An isoleucine on a strand of the gas vesicle protein GvpR, from Bacillales, offers a binder both a hydrophobic side chain and a backbone open to hydrogen bonding. That strand and the target's N-terminal helix form the site for a 63-residue, three-helix minibinder. Every structure and every effect on binding described here is computed, and none is measured.

Target sequence: MEIIKILEVVKTFFGQYIRPVHKITHVHKSDKGWEITVEVIEEKEYMKAHAKDELVGVYSVLLSAELEIVSFQRKSLRARGAILQE

Starting binder: SEEEVFAMLDSIADWEYSVKIYKIIIKVLKKEAKKSRGNKRKYRRLKRFIRIFKALKKEEEKQ

Predicted starting complex, target first:
Amino acid sequence: MEIIKILEVVKTFFGQYIRPVHKITHVHKSDKGWEITVEVIEEKEYMKAHAKDELVGVYSVLLSAELEIVSFQRKSLRARGAILQE
Amino acid sequence: SEEEVFAMLDSIADWEYSVKIYKIIIKVLKKEAKKSRGNKRKYRRLKRFIRIFKALKKEEEKQ
Repeated sequence: MEIIKILEVVKTFFGQYIRPVHKITHVHKSDKGWEITVEVIEEKEYMKAHAKDELVGVYSVLLSAELEIVSFQRKSLRARGAILQE
Repeated sequence: SEEEVFAMLDSIADWEYSVKIYKIIIKVLKKEAKKSRGNKRKYRRLKRFIRIFKALKKEEEKQ
């Protein structure tokens, strides 16, 4: 049941301090705690103004064993632009 | 508490996950349901969430 709390903590943190979570794609237990991969929608207004799809920011989030946020880092941006070709 | 766990389950059901994450959630809930067979109310609530997450997983598989 610890996974349920992990997901809730990450959701709350991103909603309060970054941007609302779009999707959580990976959870991995490590020797330092937990590593979670989180996707958010980053530049929606720019994408609308230029008729492009949204950018997706991919974050790596580290939780301690006590399920507190230790750090987070945006590892990449990916365009949802392949969707426009489809 | 039990009610706190079910409130969290209801909250996280509103979000999107990869298929792999849905599989993990379902696996954890199935394990907990097996432990809870002596508690009919808890067992039924867990089975309901298992069905919910299975449906969400199927929806994600279409994408």

The isoleucine is target Ile24, whose backbone pairs with Glu16 and Ser18 in the loop after the binder's first helix. That helix lies against target Ile4, Lys5, Leu7, Glu8 and Lys11, while the second runs from the strand across target Leu7 to Ile3 and Met1. Each trial is compared with the reference, the best design so far, which is initially the starting binder.

## Trial 1: Y17M

With Y17M, in the binder's loop, predicted affinity is lower. Tyr17 rests against target Leu7 and Ile24, whereas methionine only grazes these and Lys23. Binder Met8 and Trp15 pick up contacts, but Ser11 loses side-chain hydrogen bonds to target Glu8 and Lys11. The broad ring probably fills the space between helix and strand better than a flexible chain.

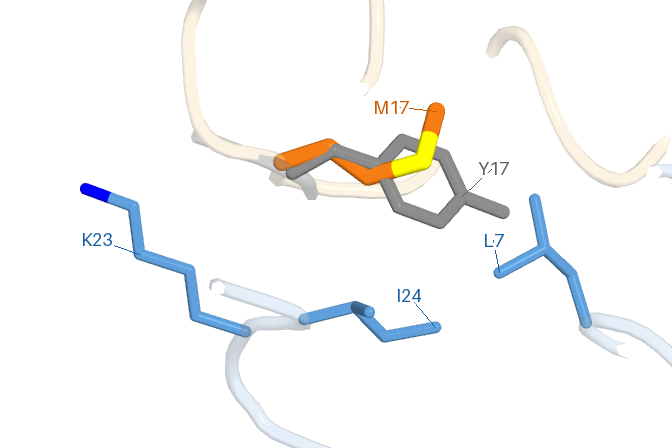
Y17M, with the old side chain in gray, the new one in orange, and target Leu7, Lys23 and Ile24 in blue. Here and below, any dashes link polar atoms that lie close in one sampled model; only those that persist from model to model count as bonds in the text.

## Trial 2: I21M

I21M, in the binder's second helix, leaves predicted affinity about the same. Methionine keeps the isoleucine's contacts with target Thr25, His26 and Val27 and also reaches Leu7 and Ile24. The wider reach may be offset by the cost of ordering a flexible side chain, and the reference keeps Ile21.

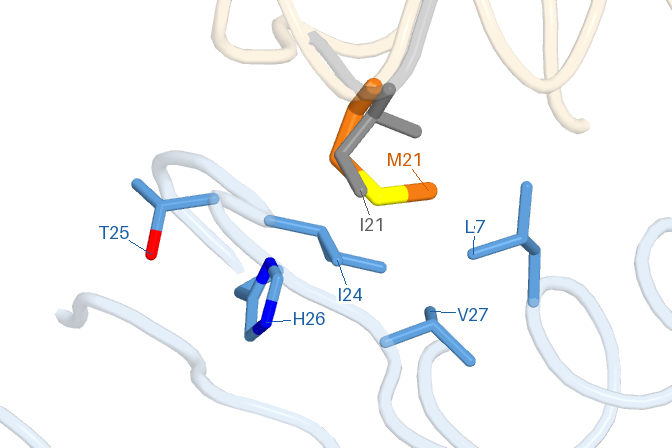
I21M beside target Leu7, Ile24, Thr25, His26 and Val27.

## Trial 3: V28L

V28L is computed to be strongly unfavorable. Val28, farther along the binder's second helix, sits against target Met1 and Ile3, and with leucine the binder can no longer be placed reliably. There may be too little room for a longer side chain, though there is no dependable structure to confirm this.

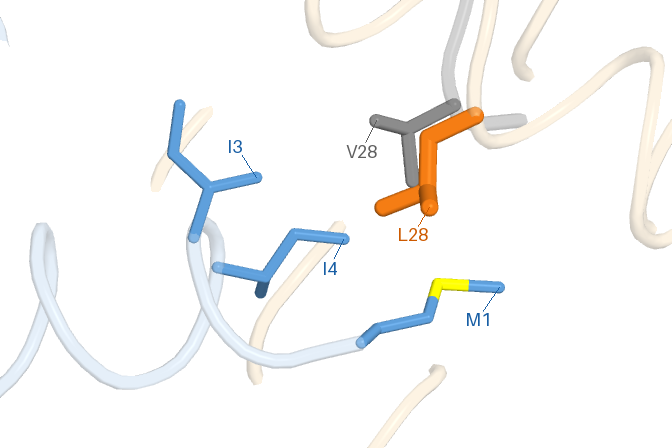
V28L near target Met1, Ile3 and Ile4.

## Trial 4: I21L

The change I21L is computed to be neutral and is not kept. Leucine holds on to target Val27 but trades Thr25 and His26 for Ile24. Moving the side chain's branch point appears to shift the contact along the strand without net benefit.

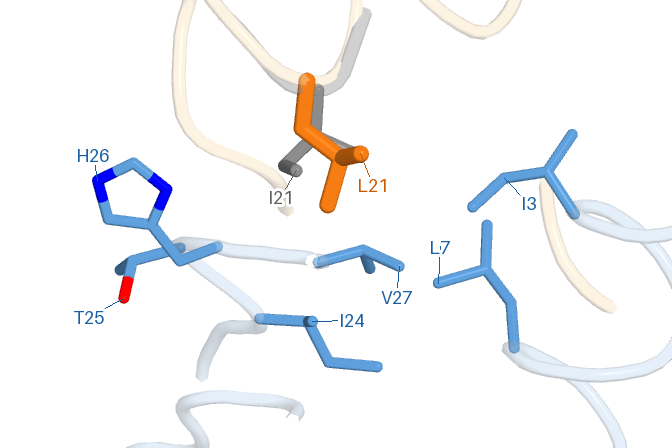
I21L with target Ile3, Leu7 and the strand from Ile24 to Val27.

## Trial 5: I21V

Predicted affinity is higher with I21V, and this variant becomes the reference. Valine touches target Thr25, His26 and Val27 just as isoleucine does, so the contacts do not explain the gain. Since methionine and leucine are neutral here, one possibility is that a shorter side chain lets the helix settle more comfortably against the strand.

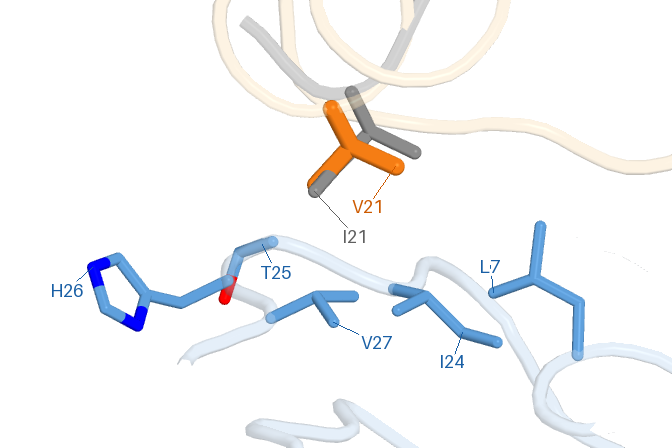
I21V facing target Leu7, Ile24, Thr25, His26 and Val27.

## Trial 6: V28A

V28A is computed to be favorable and joins I21V in the reference. Where valine presses against target Met1 and Ile3, alanine only brushes them. Taken with the leucine result, this suggests that the binder's helix passes close to the target's N-terminus, where clearance is worth more than added hydrophobic surface.

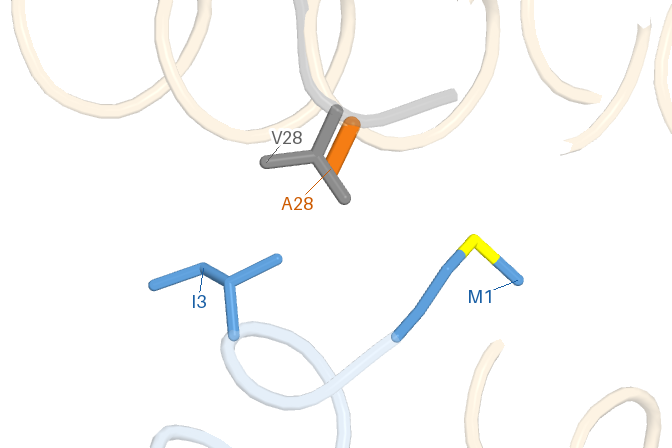
V28A opposite target Met1 and Ile3.

## Trial 7: S18E

The loop change S18E gives lower predicted affinity. Glutamate preserves the backbone pairing with target Ile24 and adds a salt bridge to target Lys23, while binder Lys20 gains contact with target His26. However, the serine's hydrogen bond to the backbone of target Thr25 disappears. That short, directional bond seems to be worth more than the new charge pair.

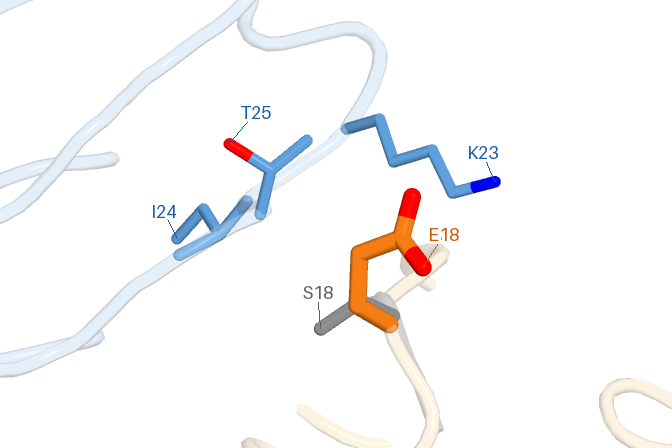
S18E alongside target Lys23, Ile24 and Thr25.

## Trial 8: I25F

With I25F, predicted affinity is far lower. Ile25, in the binder's second helix, meets target Leu7. Phenylalanine keeps that contact and adds target Ile3, and binder Val21 now touches target Ile24. These contacts alone do not account for the drop, but a rigid ring may fit poorly in a space that suits isoleucine.

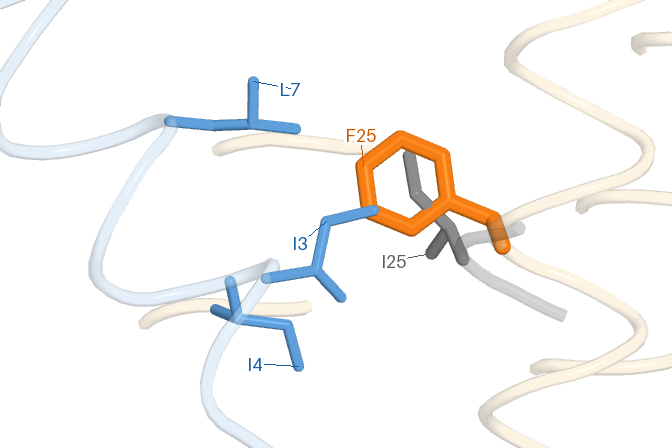
I25F against target Ile3, Ile4 and Leu7.

## Trial 9: E16P

E16P, in the loop, is computed to be very unfavorable. Proline retains both the contact with target Lys23 and the backbone hydrogen bond with target Ile24, so no lost interaction explains the result. Its ring restricts backbone geometry and could strain the loop where it pairs with the strand.

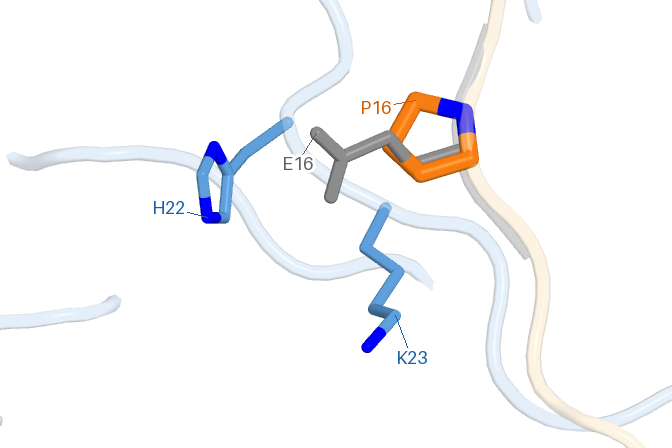
E16P next to target His22 and Lys23.

## Trial 10: I12N

I12N, in the binder's first helix, lowers predicted affinity. In the reference, Ile12 covers target Ile4 and Leu7. Asparagine gives up Leu7 and hydrogen bonds to target Lys11, as binder Tyr17 now does too, while binder Ser11 loses its side-chain bonds to target Glu8 and Lys11. A polar amide is probably a poor partner for this hydrophobic patch, and it may also disturb the neighboring hydrogen bonds.

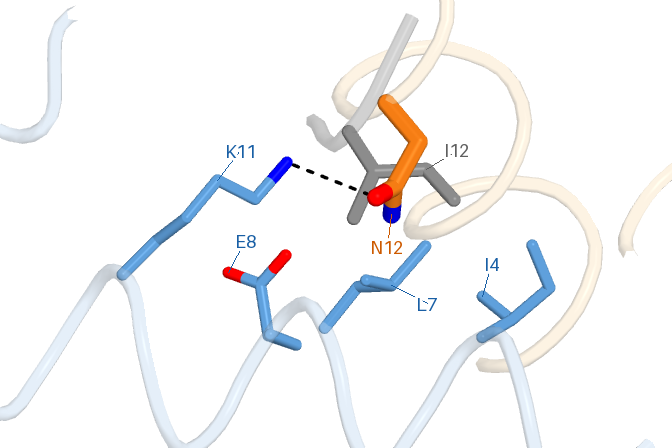
I12N among target Ile4, Leu7, Glu8 and Lys11.

## Trial 11: I25W

Predicted affinity is much lower for I25W. Isoleucine lies against target Leu7, but the tryptophan variant has no trustworthy modelled arrangement from which to read contacts. Both aromatic replacements fare badly, which points to a size or shape limit at this position.

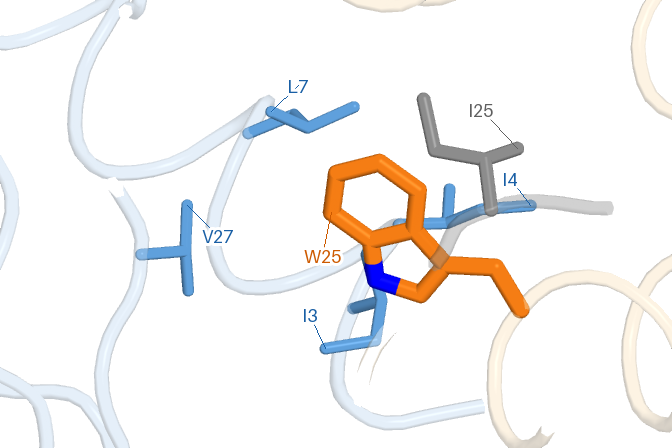
I25W with target Ile3, Ile4, Leu7 and Val27.

## Trial 12: E32A

E32A makes no appreciable difference to predicted affinity. Glu32, late in the binder's second helix, touches target Met1, and so does alanine. The carboxylate therefore seems to contribute little to this contact. The reference retains Glu32.

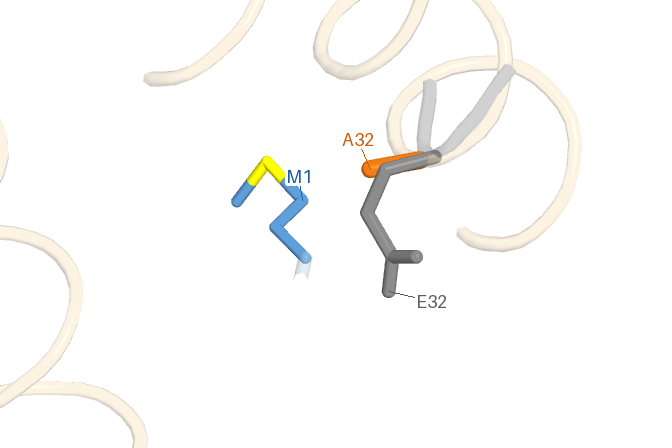
E32A beside target Met1.

## Trial 13: W15G

For W15G, predicted affinity is higher, and the change is carried forward with I21V and V28A. Trp15 in the binder's loop leans on target Lys11 and Val21, whereas glycine hardly reaches Lys11. Binder Ser11 also loses a hydrogen bond to target Lys11, and binder Ile12 its contact with target Ile4. Such losses do not explain a gain. Glycine may allow a more relaxed turn into the segment that pairs with the strand.

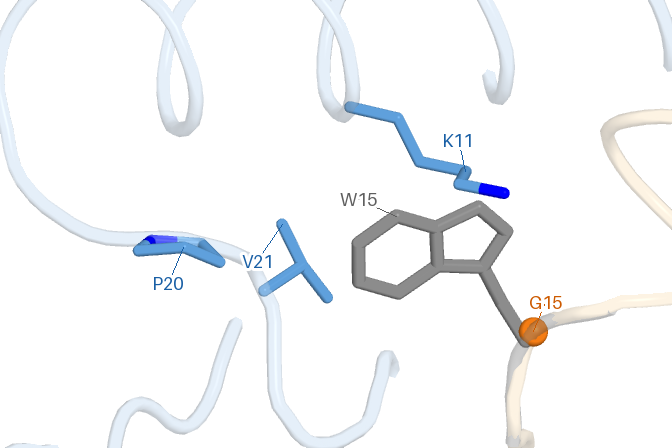
W15G near target Lys11, Pro20 and Val21.

## Trial 14: S18A

S18A is computed to be highly unfavorable. Serine bonds to the backbones of target Ile24 and Thr25, and with alanine the binder's placement becomes uncertain. Alanine lacks only the hydroxyl, and glutamate is also unfavorable here, so the hydroxyl's bond to Thr25 likely helps anchor the loop.

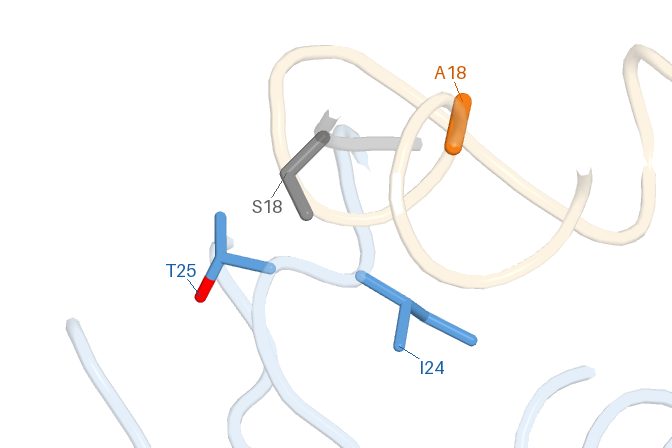
S18A laid onto the reference's pose, with target Ile24 and Thr25.

## Trial 15: E16D

Predicted affinity is essentially unchanged by E16D, so Glu16 stays. Aspartate keeps the contact with target Lys23 and the backbone bond with target Ile24, and binder Ser11 regains its hydrogen bond to target Lys11. Set beside the proline result, this suggests that backbone geometry matters more here than side-chain length.

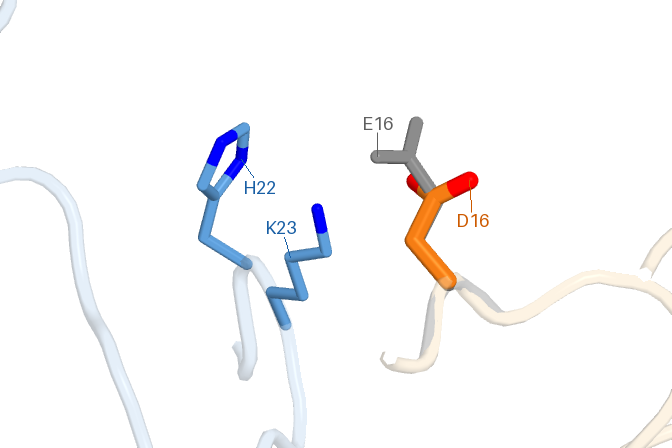
E16D by target His22 and Lys23.

## Trial 16: Y17Q

Y17Q results in far lower predicted affinity. The tyrosine's packing against target Leu7 and Ile24 gives way to glancing contact with Lys23 and Ile24. Nearby, binder Ile12 shifts from target Glu8 to Ile4, and binder Val21 from target Val27 to Ile24. As with methionine, a flexible chain apparently cannot replace the ring, and the polar amide is likely ill suited to these hydrophobic neighbors.

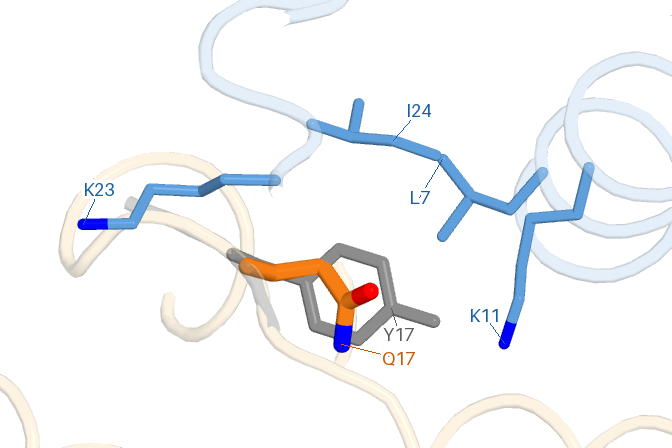
Y17Q amid target Leu7, Lys11, Lys23 and Ile24.

## Trial 17: E32M

E32M is computed to be about neutral and is not adopted. Methionine touches target Ile4 as well as Met1, while binder Val5 gains a contact with Met1 and binder Leu29 loses one. Packing around the target's N-terminus seems to be redistributed with no overall advantage.

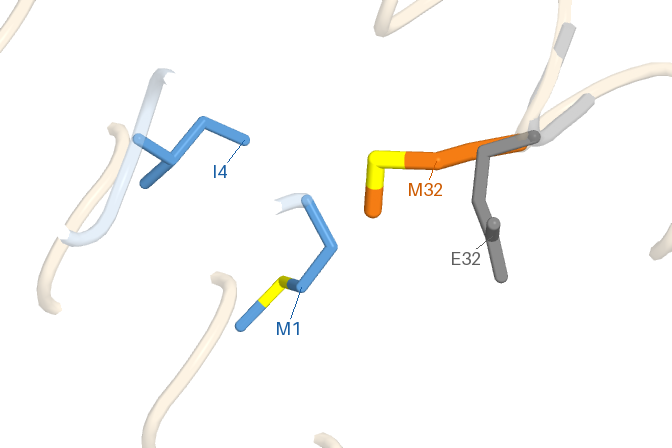
E32M close to target Met1 and Ile4.

## Trial 18: L46I

With L46I, in the binder's third helix, predicted affinity stays level and the reference is unchanged. Leucine only skims target Met1, and isoleucine makes no consistent contact with the target. A conservative change at the fringe of the interface plausibly has little to disturb.

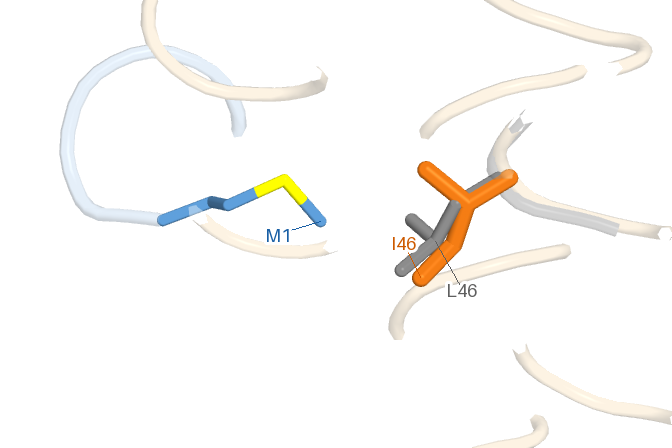
L46I shown with target Met1.

## Trial 19: M8L

M8L has little effect on predicted affinity, and Met8 remains. From the binder's first helix, methionine lies across target Ile4, Lys5 and Glu8, and leucine keeps all but Lys5. Either hydrophobic side chain appears adequate to cover this part of the target's helix.

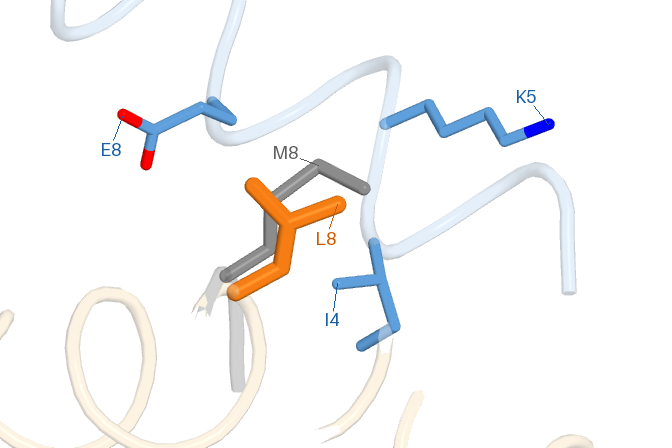
M8L across from target Ile4, Lys5 and Glu8.

## The final design

The best design of the series is I21V+V28A+W15G. Its predicted affinity is far higher than that of the start, and its interface is modelled with confidence.

Final binder: SEEEVFAMLDSIADGEYSVKVYKIIIKALKKEAKKSRGNKRKYRRLKRFIRIFKALKKEEEKQ

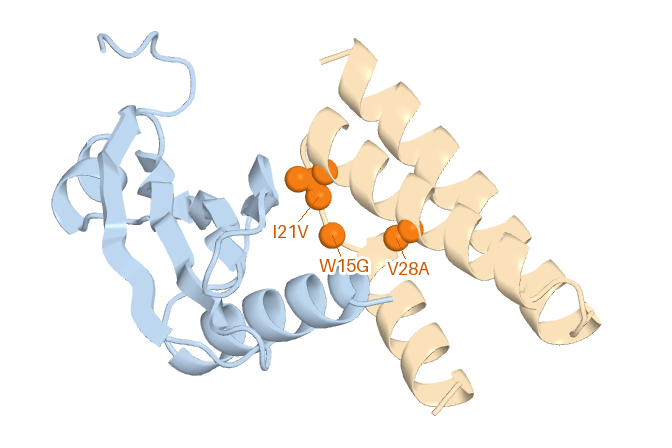
The final complex, with the target in pale blue, the binder in pale orange and the changes I21V+V28A+W15G as orange spheres.

## What the target wants

The predictions favor a binder loop that pairs with the backbone of target Ile24 through positions 16 and 18. Position 18 does best with serine, whose hydroxyl reaches the backbone of target Thr25, and position 16 accepts glutamate or aspartate beside target Lys23. Between them, tyrosine at 17 is preferred for spanning target Leu7 and Ile24.

Around the loop, the predictions favor medium-sized aliphatic side chains against the target's helix: binder Ile12 and Ile25 on target Leu7, and methionine or leucine at 8 on target Ile4. Smaller residues are preferred at binder positions 15, 21 and 28, namely glycine, valine and alanine, while positions 32 and 46 tolerate the changes tried. Binder Ser11 hydrogen bonds to target Glu8 and Lys11, and binder Glu60 forms a salt bridge with target Lys23, though no trial tests either directly.

The computed results argue against proline at 16, a flexible chain in place of the ring at 17, loss of the hydroxyl at 18, a polar amide at 12, aromatic bulk at 25 and a longer side chain at 28. On this surface they appear to favor a comfortable fit around the paired loop over simply adding contacts.